Designing a minibinder against a Methylocystis plasmid stabilization protein

This site on the plasmid stabilization protein from Methylocystis mixes oily phenylalanines and leucines with positively charged arginines and lysines. A binder has to shield the nonpolar surface from water while leaving the charges either solvated or paired. The starting design is a 90-residue minibinder that approaches with two helices and an aspartate-rich loop.

Target sequence: MTRKVAFSNATLRDLDEIFEYLAEQSQDLARARRLLDSILDHLEKIASFSTMFGRPRDELALGLRGFAYKKYVIYLRYEGKSLLVVNILHARRDAQALFGPEGGPSP

Starting binder: MEEEDIFLKLKELIALAYLQLEPFFASDDDDFPDDDDDDDDDLLENLEDMIDDILKAYDDFNPSESPNSSIDKSFEKVLAKFQKFKEAIQ

Structure prediction before any mutation:
Amino acid sequence: MTRKVAFSNATLRDLDEIFEYLAEQSQDLARARRLLDSILDHLEKIASFSTMFGRPRDELALGLRGFAYKKYVIYLRYEGKSLLVVNILHARRDAQALFGPEGGPSP
Amino acid sequence: MEEEDIFLKLKELIALAYLQLEPFFASDDDDFPDDDDDDDDDLLENLEDMIDDILKAYDDFNPSESPNSSIDKSFEKVLAKFQKFKEAIQ
Repeated sequence: MTRKVAFSNATLRDLDEIFEYLAEQSQDLARARRLLDSILDHLEKIASFSTMFGRPRDELALGLRGFAYKKYVIYLRYEGKSLLVVNILHARRDAQALFGPEGGPSP
Repeated sequence: MEEEDIFLKLKELIALAYLQLEPFFASDDDDFPDDDDDDDDDLLENLEDMIDDILKAYDDFNPSESPNSSIDKSFEKVLAKFQKFKEAIQ
């Protein structure tokens, strides 16, 4: 069963941020673009498998899965015929700060 | 579940482990230099979980007439790459 890759608005912003950072660091827009393309190609390959990819990360959000890709962690959720990419974050970034509760008492 | 469905699952798990390892060995020059060494620990844990899943699928696939020589070679290649990854990060 082949799924379609879908991107959340947060992922689209993540990709913009990644591109801007890489373009600045490499001084080479083509290299930055090739990395983004490699991420997208990798996601398409993952979506071609029936087996769900990544480690369950339900402690961050229900149904969330994550896997490392180079210096990033890609967060995704399997939604029927779609593979929804929820975020793509640099591996040093604290995912609990992004997905977790605000830290105060919850009801 | 038929042996063929378990066999397909095993093939997919092995292929996904390859896919997880591929970027590390591609020597991507697009990585930025400000990272700490701890990024490799997340990949190591993920690969260990994937290898455990493969081993569990092998256990379920166990018996009668596995078309196993192609799969076994594929898994051996995954293990070899994983071992090289572990050596590279130590």

Every structure and outcome here is a computer prediction, not a laboratory measurement. All swaps are in the binder, and each variant is compared with the reference, the best design so far.

Q: Binder L16, in helix 1, rests against target F49, T51 and F53, while loop residue D35 touches target K71 and hydrogen-bonds to H90. If L16I and D35N were the only differences from the reference, would predicted binding remain the same?

A: No, it would decrease sharply, and the variant has no reliable placement on the target. One swap reshapes a nonpolar contact and the other removes a charge, so either could be responsible.

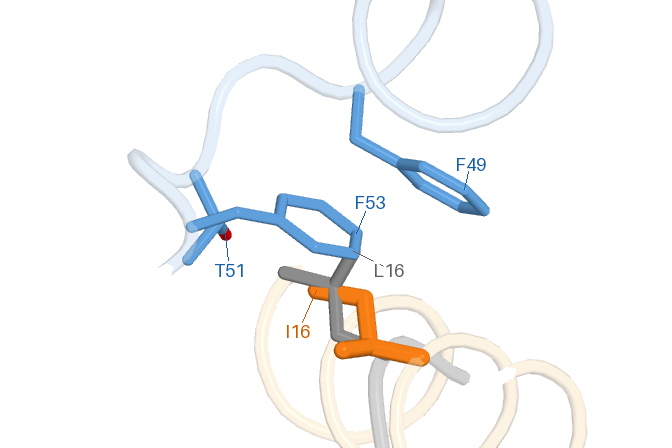
L16I beside target F49, T51 and F53, with the old side chain gray, the new one orange and target residues blue. The close-ups each come from a single predicted structure, whose polar contacts are dashed; the text counts only contacts that most of the models share.

Q: Binder L19 lies against target H42 and K45, D34 grazes target H90 and R92, and D39 forms a salt bridge with target K71. True or false: the L19Y, D34M, D39W variant would outperform the reference in predicted binding.

A: False, it would underperform badly, and its position is uncertain. Added bulk and the loss of negative charge are both plausible causes.

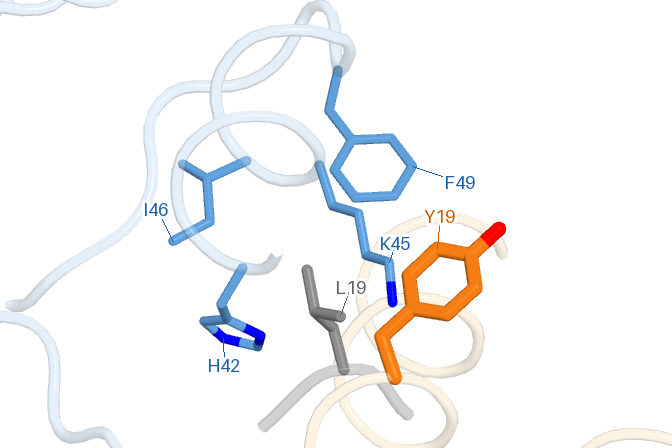
L19Y with target H42, K45, I46 and F49.

Q: Binder A15 touches target F49, and L16 covers target F49, T51 and F53. Could A15M with L16N give a tighter predicted hold?

A: No, a much looser hold, with no dependable binding geometry. Methionine may crowd target F49, and polar asparagine is probably a poor partner for phenylalanine rings.

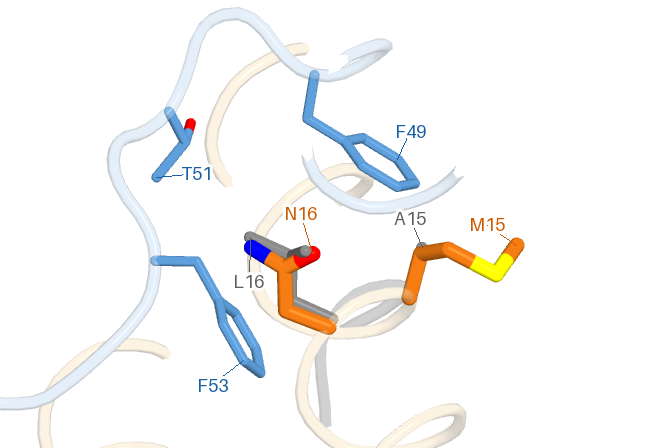
A15M and L16N, laid onto the earlier design's pose, with target F49, T51 and F53.

Q: Binder L16 meets target F49, T51 and F53, while D34 skims target H90 and R92. After L16I and D34K, is the binder predicted to bind more or less avidly?

A: Far less avidly, it seems, and no convincing complex emerges. Lysine could be repelled by target R92, though L16I is a recurring suspect.

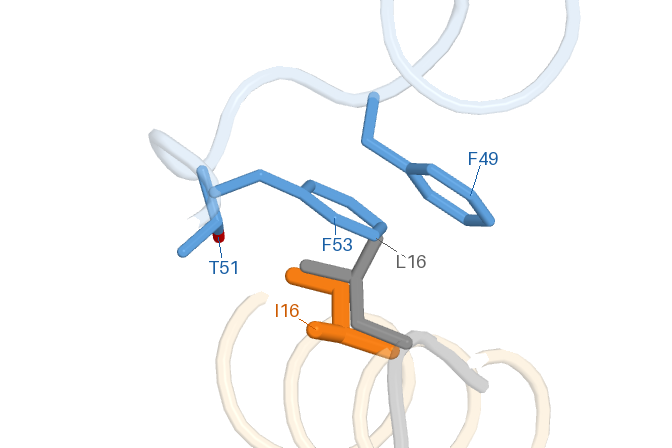
L16I against target F49, T51 and F53.

Q: Binder L16 sits on target F49, T51 and F53, F32 on target L22, and D35 by target K71 and H90. Do L16I, F32P and D35P together improve predicted affinity?

A: No, it drops steeply, leaving the docking in doubt. Prolines restrict the backbone and may distort the loop, but their effect cannot be separated from that of L16I.

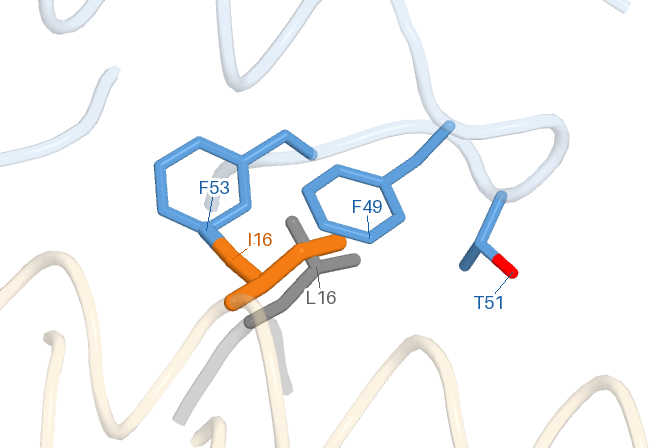
Target F49, T51 and F53 around L16I.

Q: Binder D29 makes a backbone hydrogen bond with target R31, F32 touches target L22, and D49 pairs with target R55. Give a verdict on D29N, F32V and D49E: tighter, looser or the same predicted binding?

A: Looser, and the arrangement is unresolved. Valine may be too short to reach target L22, although the lost charge at binder 29 or the longer acid at 49 could also matter.

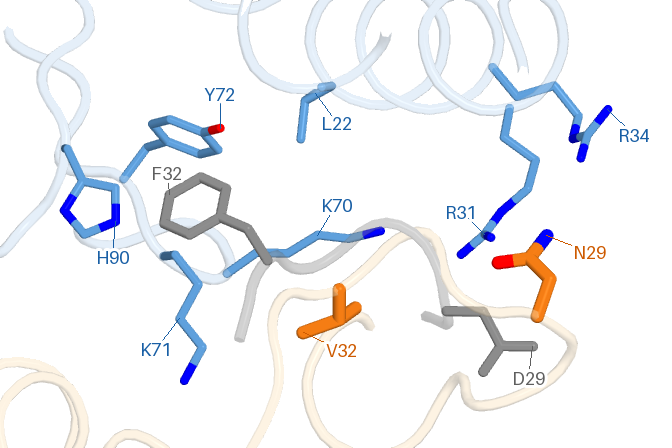
F32V and D29N, laid onto the earlier design's pose, with target L22, R31, R34, K70, K71, Y72 and H90.

Q: Binder E22 brushes target K45, D29 makes its backbone bond with target R31, and D30 leans on target L35. With E22Y, D29A and D30K, would predicted binding remain the same?

A: No, it would decrease greatly, with no trustworthy fit. Stripping acids and adding a lysine plausibly works against this positively charged surface.

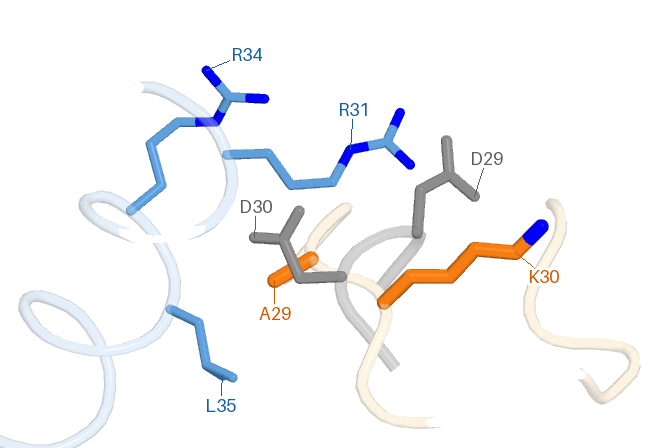
D30K and D29A near target R31, R34 and L35.

Q: Binder D39, in helix 2, forms a salt bridge with target K71. True or false: D39Y would outperform the reference in predicted binding.

A: False, the two would roughly tie. Tyrosine finds no lasting contact, which suggests that this salt bridge contributes little, as is common when water competes for the charges.

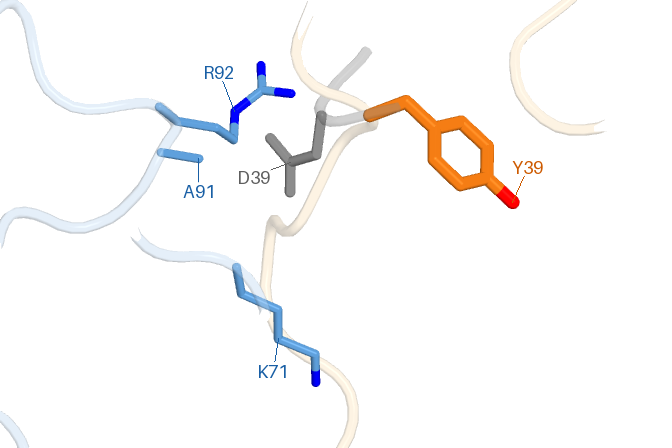
D39Y with target K71, A91 and R92.

Q: Binder D49, also in helix 2, forms a salt bridge with target R55. Could D49Y give a tighter predicted hold?

A: Yes, a tighter hold, and this variant becomes the reference. Y49 lies against target R55 and P56, whose flat guanidinium group and nonpolar ring probably suit an aromatic partner. Elsewhere, binder L13 meets target T51, D36 pairs with target R92 and D42 touches target V73, while binder N46 loses its packing against target R55.

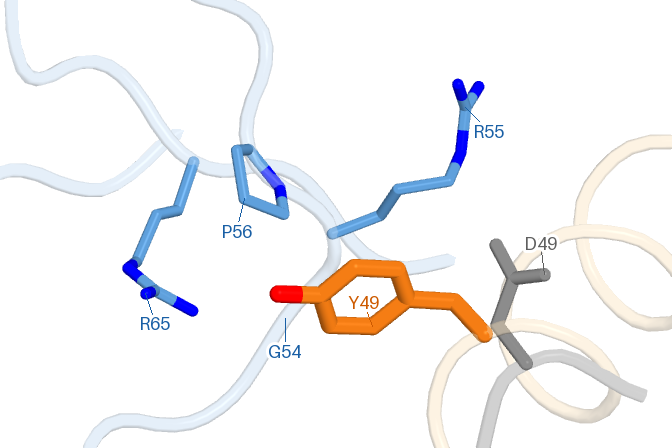
D49Y beside target G54, R55, P56 and R65.

Q: Binder K9 scarcely reaches target T51, and D38 now rests on target R92 and forms a salt bridge with it. After K9H and D38A, is predicted binding more or less avid?

A: Apparently neither, so the reference stays. H9 touches and hydrogen-bonds to target T51, while A38 has no consistent partner. A gain may offset a loss, or both may be minor.

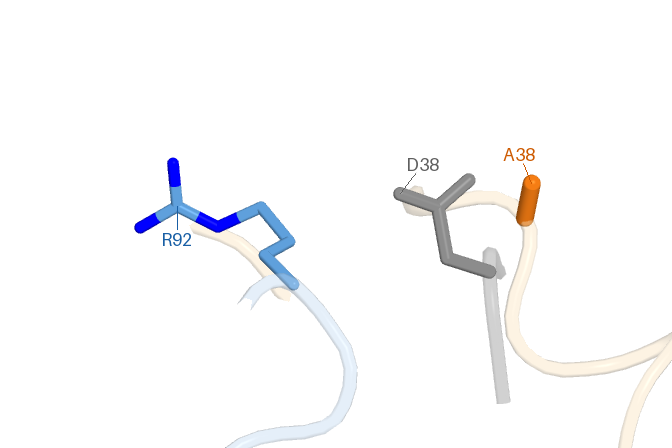
D38A next to target R92.

Q: Binder L13 touches target T51. D39 now lies against target K70 and K71, bonding with the backbone and the charge of K71. Do L13Y and D39E improve predicted affinity?

A: No, it falls heavily, and the complex is poorly defined. Position 39 tolerates tyrosine in the starting design, so crowding at 13 seems the likelier cause, though this is unproven.

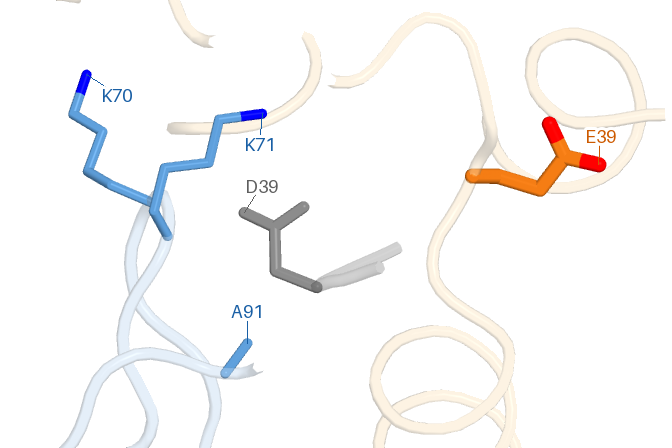
D39E, laid onto the earlier design's pose, with target K70, K71 and A91.

Q: Binder K9 grazes target T51, L13 rests on it, and F32 now contacts target L22, S26 and R31. What is the verdict on K9H, L13Y and F32P: tighter, looser or the same predicted binding?

A: Much looser, without a settled position. Since K9H appears in a variant that ties, suspicion falls on the bulkier residue at 13 or the missing aromatic ring at 32.

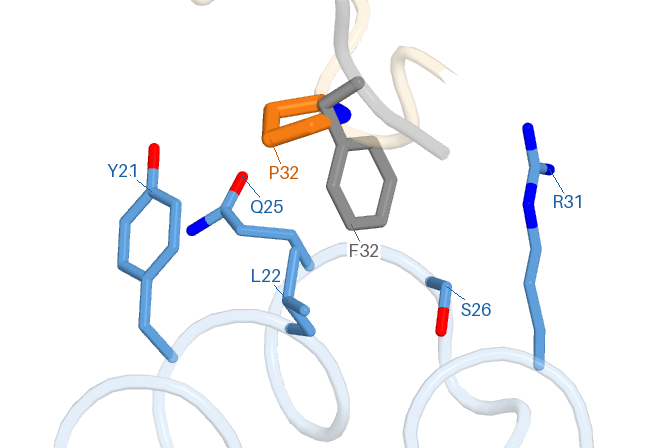
F32P with target Y21, L22, Q25, S26 and R31.

Q: Binder L16 still covers target F49, T51 and F53. If L16I were the only difference from the reference, would predicted binding remain the same?

A: No, it would decrease drastically, with no credible docking. This time the swap stands alone. Isoleucine matches leucine in size but branches closer to the backbone, so it probably fits this patch poorly and may also suit the helix less well.

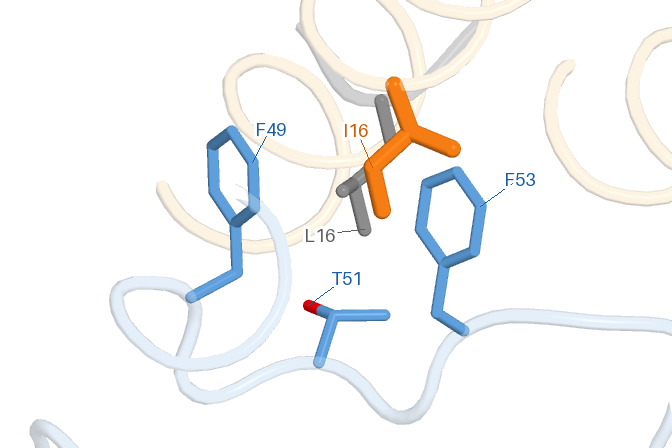
L16I facing target F49, T51 and F53.

Q: Binder K9 skims target T51, and D30 now only brushes target R31. N46 touches target F67 and hydrogen-bonds to the backbone of target G66 and A68. True or false: K9H, D30L and N46T together would outperform the reference in predicted binding.

A: True, by a wide margin, and all three carry forward. H9 touches and hydrogen-bonds to target T51, and L30 settles against target R34 and L35. T46 contacts target G54, R55 and F67 and hydrogen-bonds to R55. Binder D29 adds packing on target R31, and D31 and D42 gain salt bridges to target K70 and R55 respectively, while binder D38 lets go of target R92. More nonpolar contact plausibly helps, but no single swap can claim the gain.

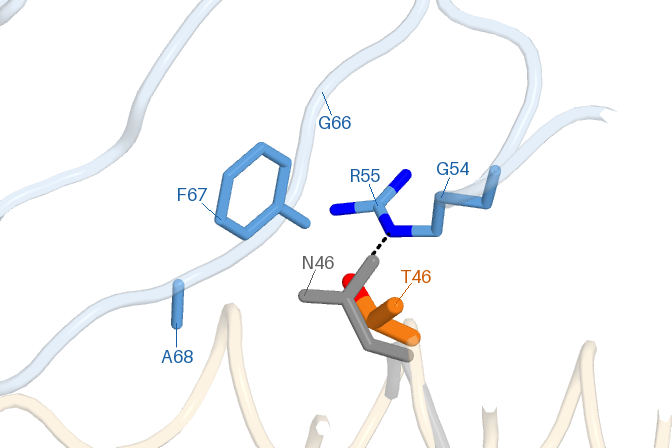
N46T among target G54, R55, G66, F67 and A68.

Q: Binder L19 lies against target H42, K45 and I46, D28 pairs with target K70, and D29 engages target R31 and R34. Could L19Y, D28Q and D29E give a tighter predicted hold?

A: No, a far looser hold, and the placement is unreliable. Both variants containing L19Y fare poorly, hinting at limited room there, but the loop's salt bridges may also be disturbed.

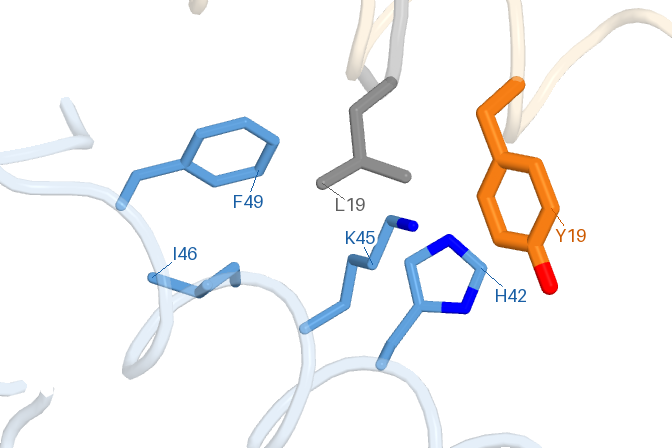
L19Y beside target H42, K45, I46 and F49.

Q: In the current reference, binder L16 keeps its contacts with target F49, T51 and F53. After L16I alone, is predicted binding more or less avid?

A: Much less avid, it seems, again with no clear bound arrangement. The gains elsewhere apparently cannot make up for the altered shape at this position.

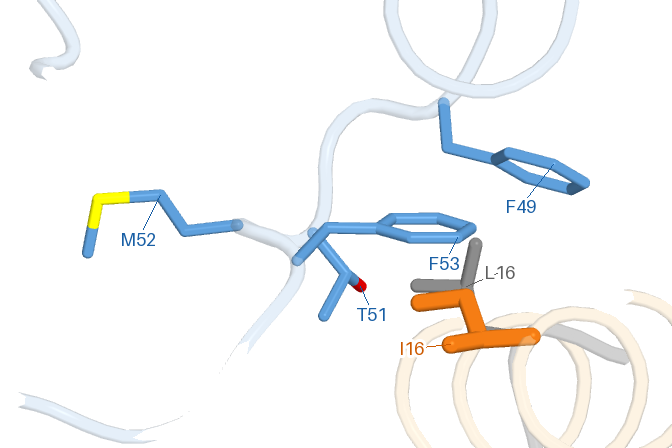
L16I with target F49, T51, M52 and F53.

Q: Binder Q20 touches target F53 and hydrogen-bonds to the backbone of target A68, while P33 has no regular target contact. Do Q20L and P33D improve predicted affinity?

A: Yes, it improves, and both swaps are kept. L20 gives up the hydrogen bond and nestles against target F53 and F67, probably extending the nonpolar core. D33 finds no steady partner, though its charge or flexibility could contribute. Binder D42 gains a backbone hydrogen bond with target R55, D31 loses its salt bridge to target K70, and T46 stops packing against target R55 and F67.

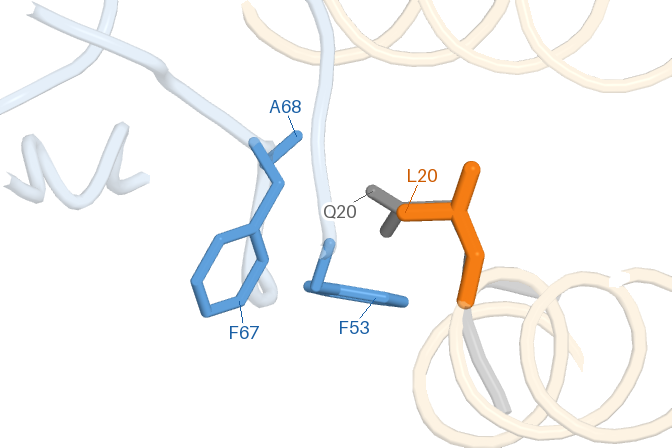
Q20L with target F53, F67 and A68.

This last variant is the best overall, carrying K9H, Q20L, D30L, P33D, N46T and D49Y. Its interface is modelled with confidence, and its predicted binding is far better than that of the starting design.

Final binder: MEEEDIFLHLKELIALAYLLLEPFFASDDLDFDDDDDDDDDDLLETLEYMIDDILKAYDDFNPSESPNSSIDKSFEKVLAKFQKFKEAIQ

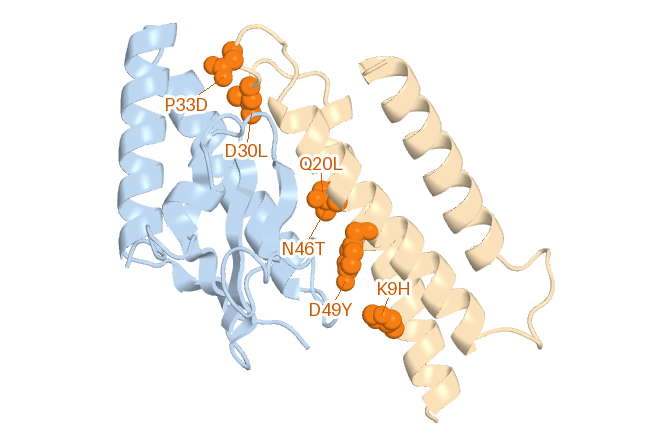
The final complex, with the target pale blue, the binder pale orange and side chains that differ from the start as orange spheres.

The predictions favor a closely fitted nonpolar core over target F49, T51, F53 and F67, supplied by binder L13, A15, L16, L20 and M50, with L19 alongside. Binder E12 and H9 add hydrogen bonds at target T51. The clearest single-swap preferences are leucine over isoleucine at binder 16, and tyrosine over aspartate at binder 49, facing target R55 and P56.

Evidence from combined swaps supports threonine at binder 46 and a loop that offers L30 and F32 to the target's helical surface around L22 and L35. Acidic binder residues complement the surrounding arginines and lysines, although the salt bridges from D38 and D39 appear dispensable.

The predictions argue most firmly against L16I. More tentatively, they disfavor tyrosine at binder 13 or 19, asparagine at 16, loss of the aromatic ring at 32, and lysines in the acidic loop.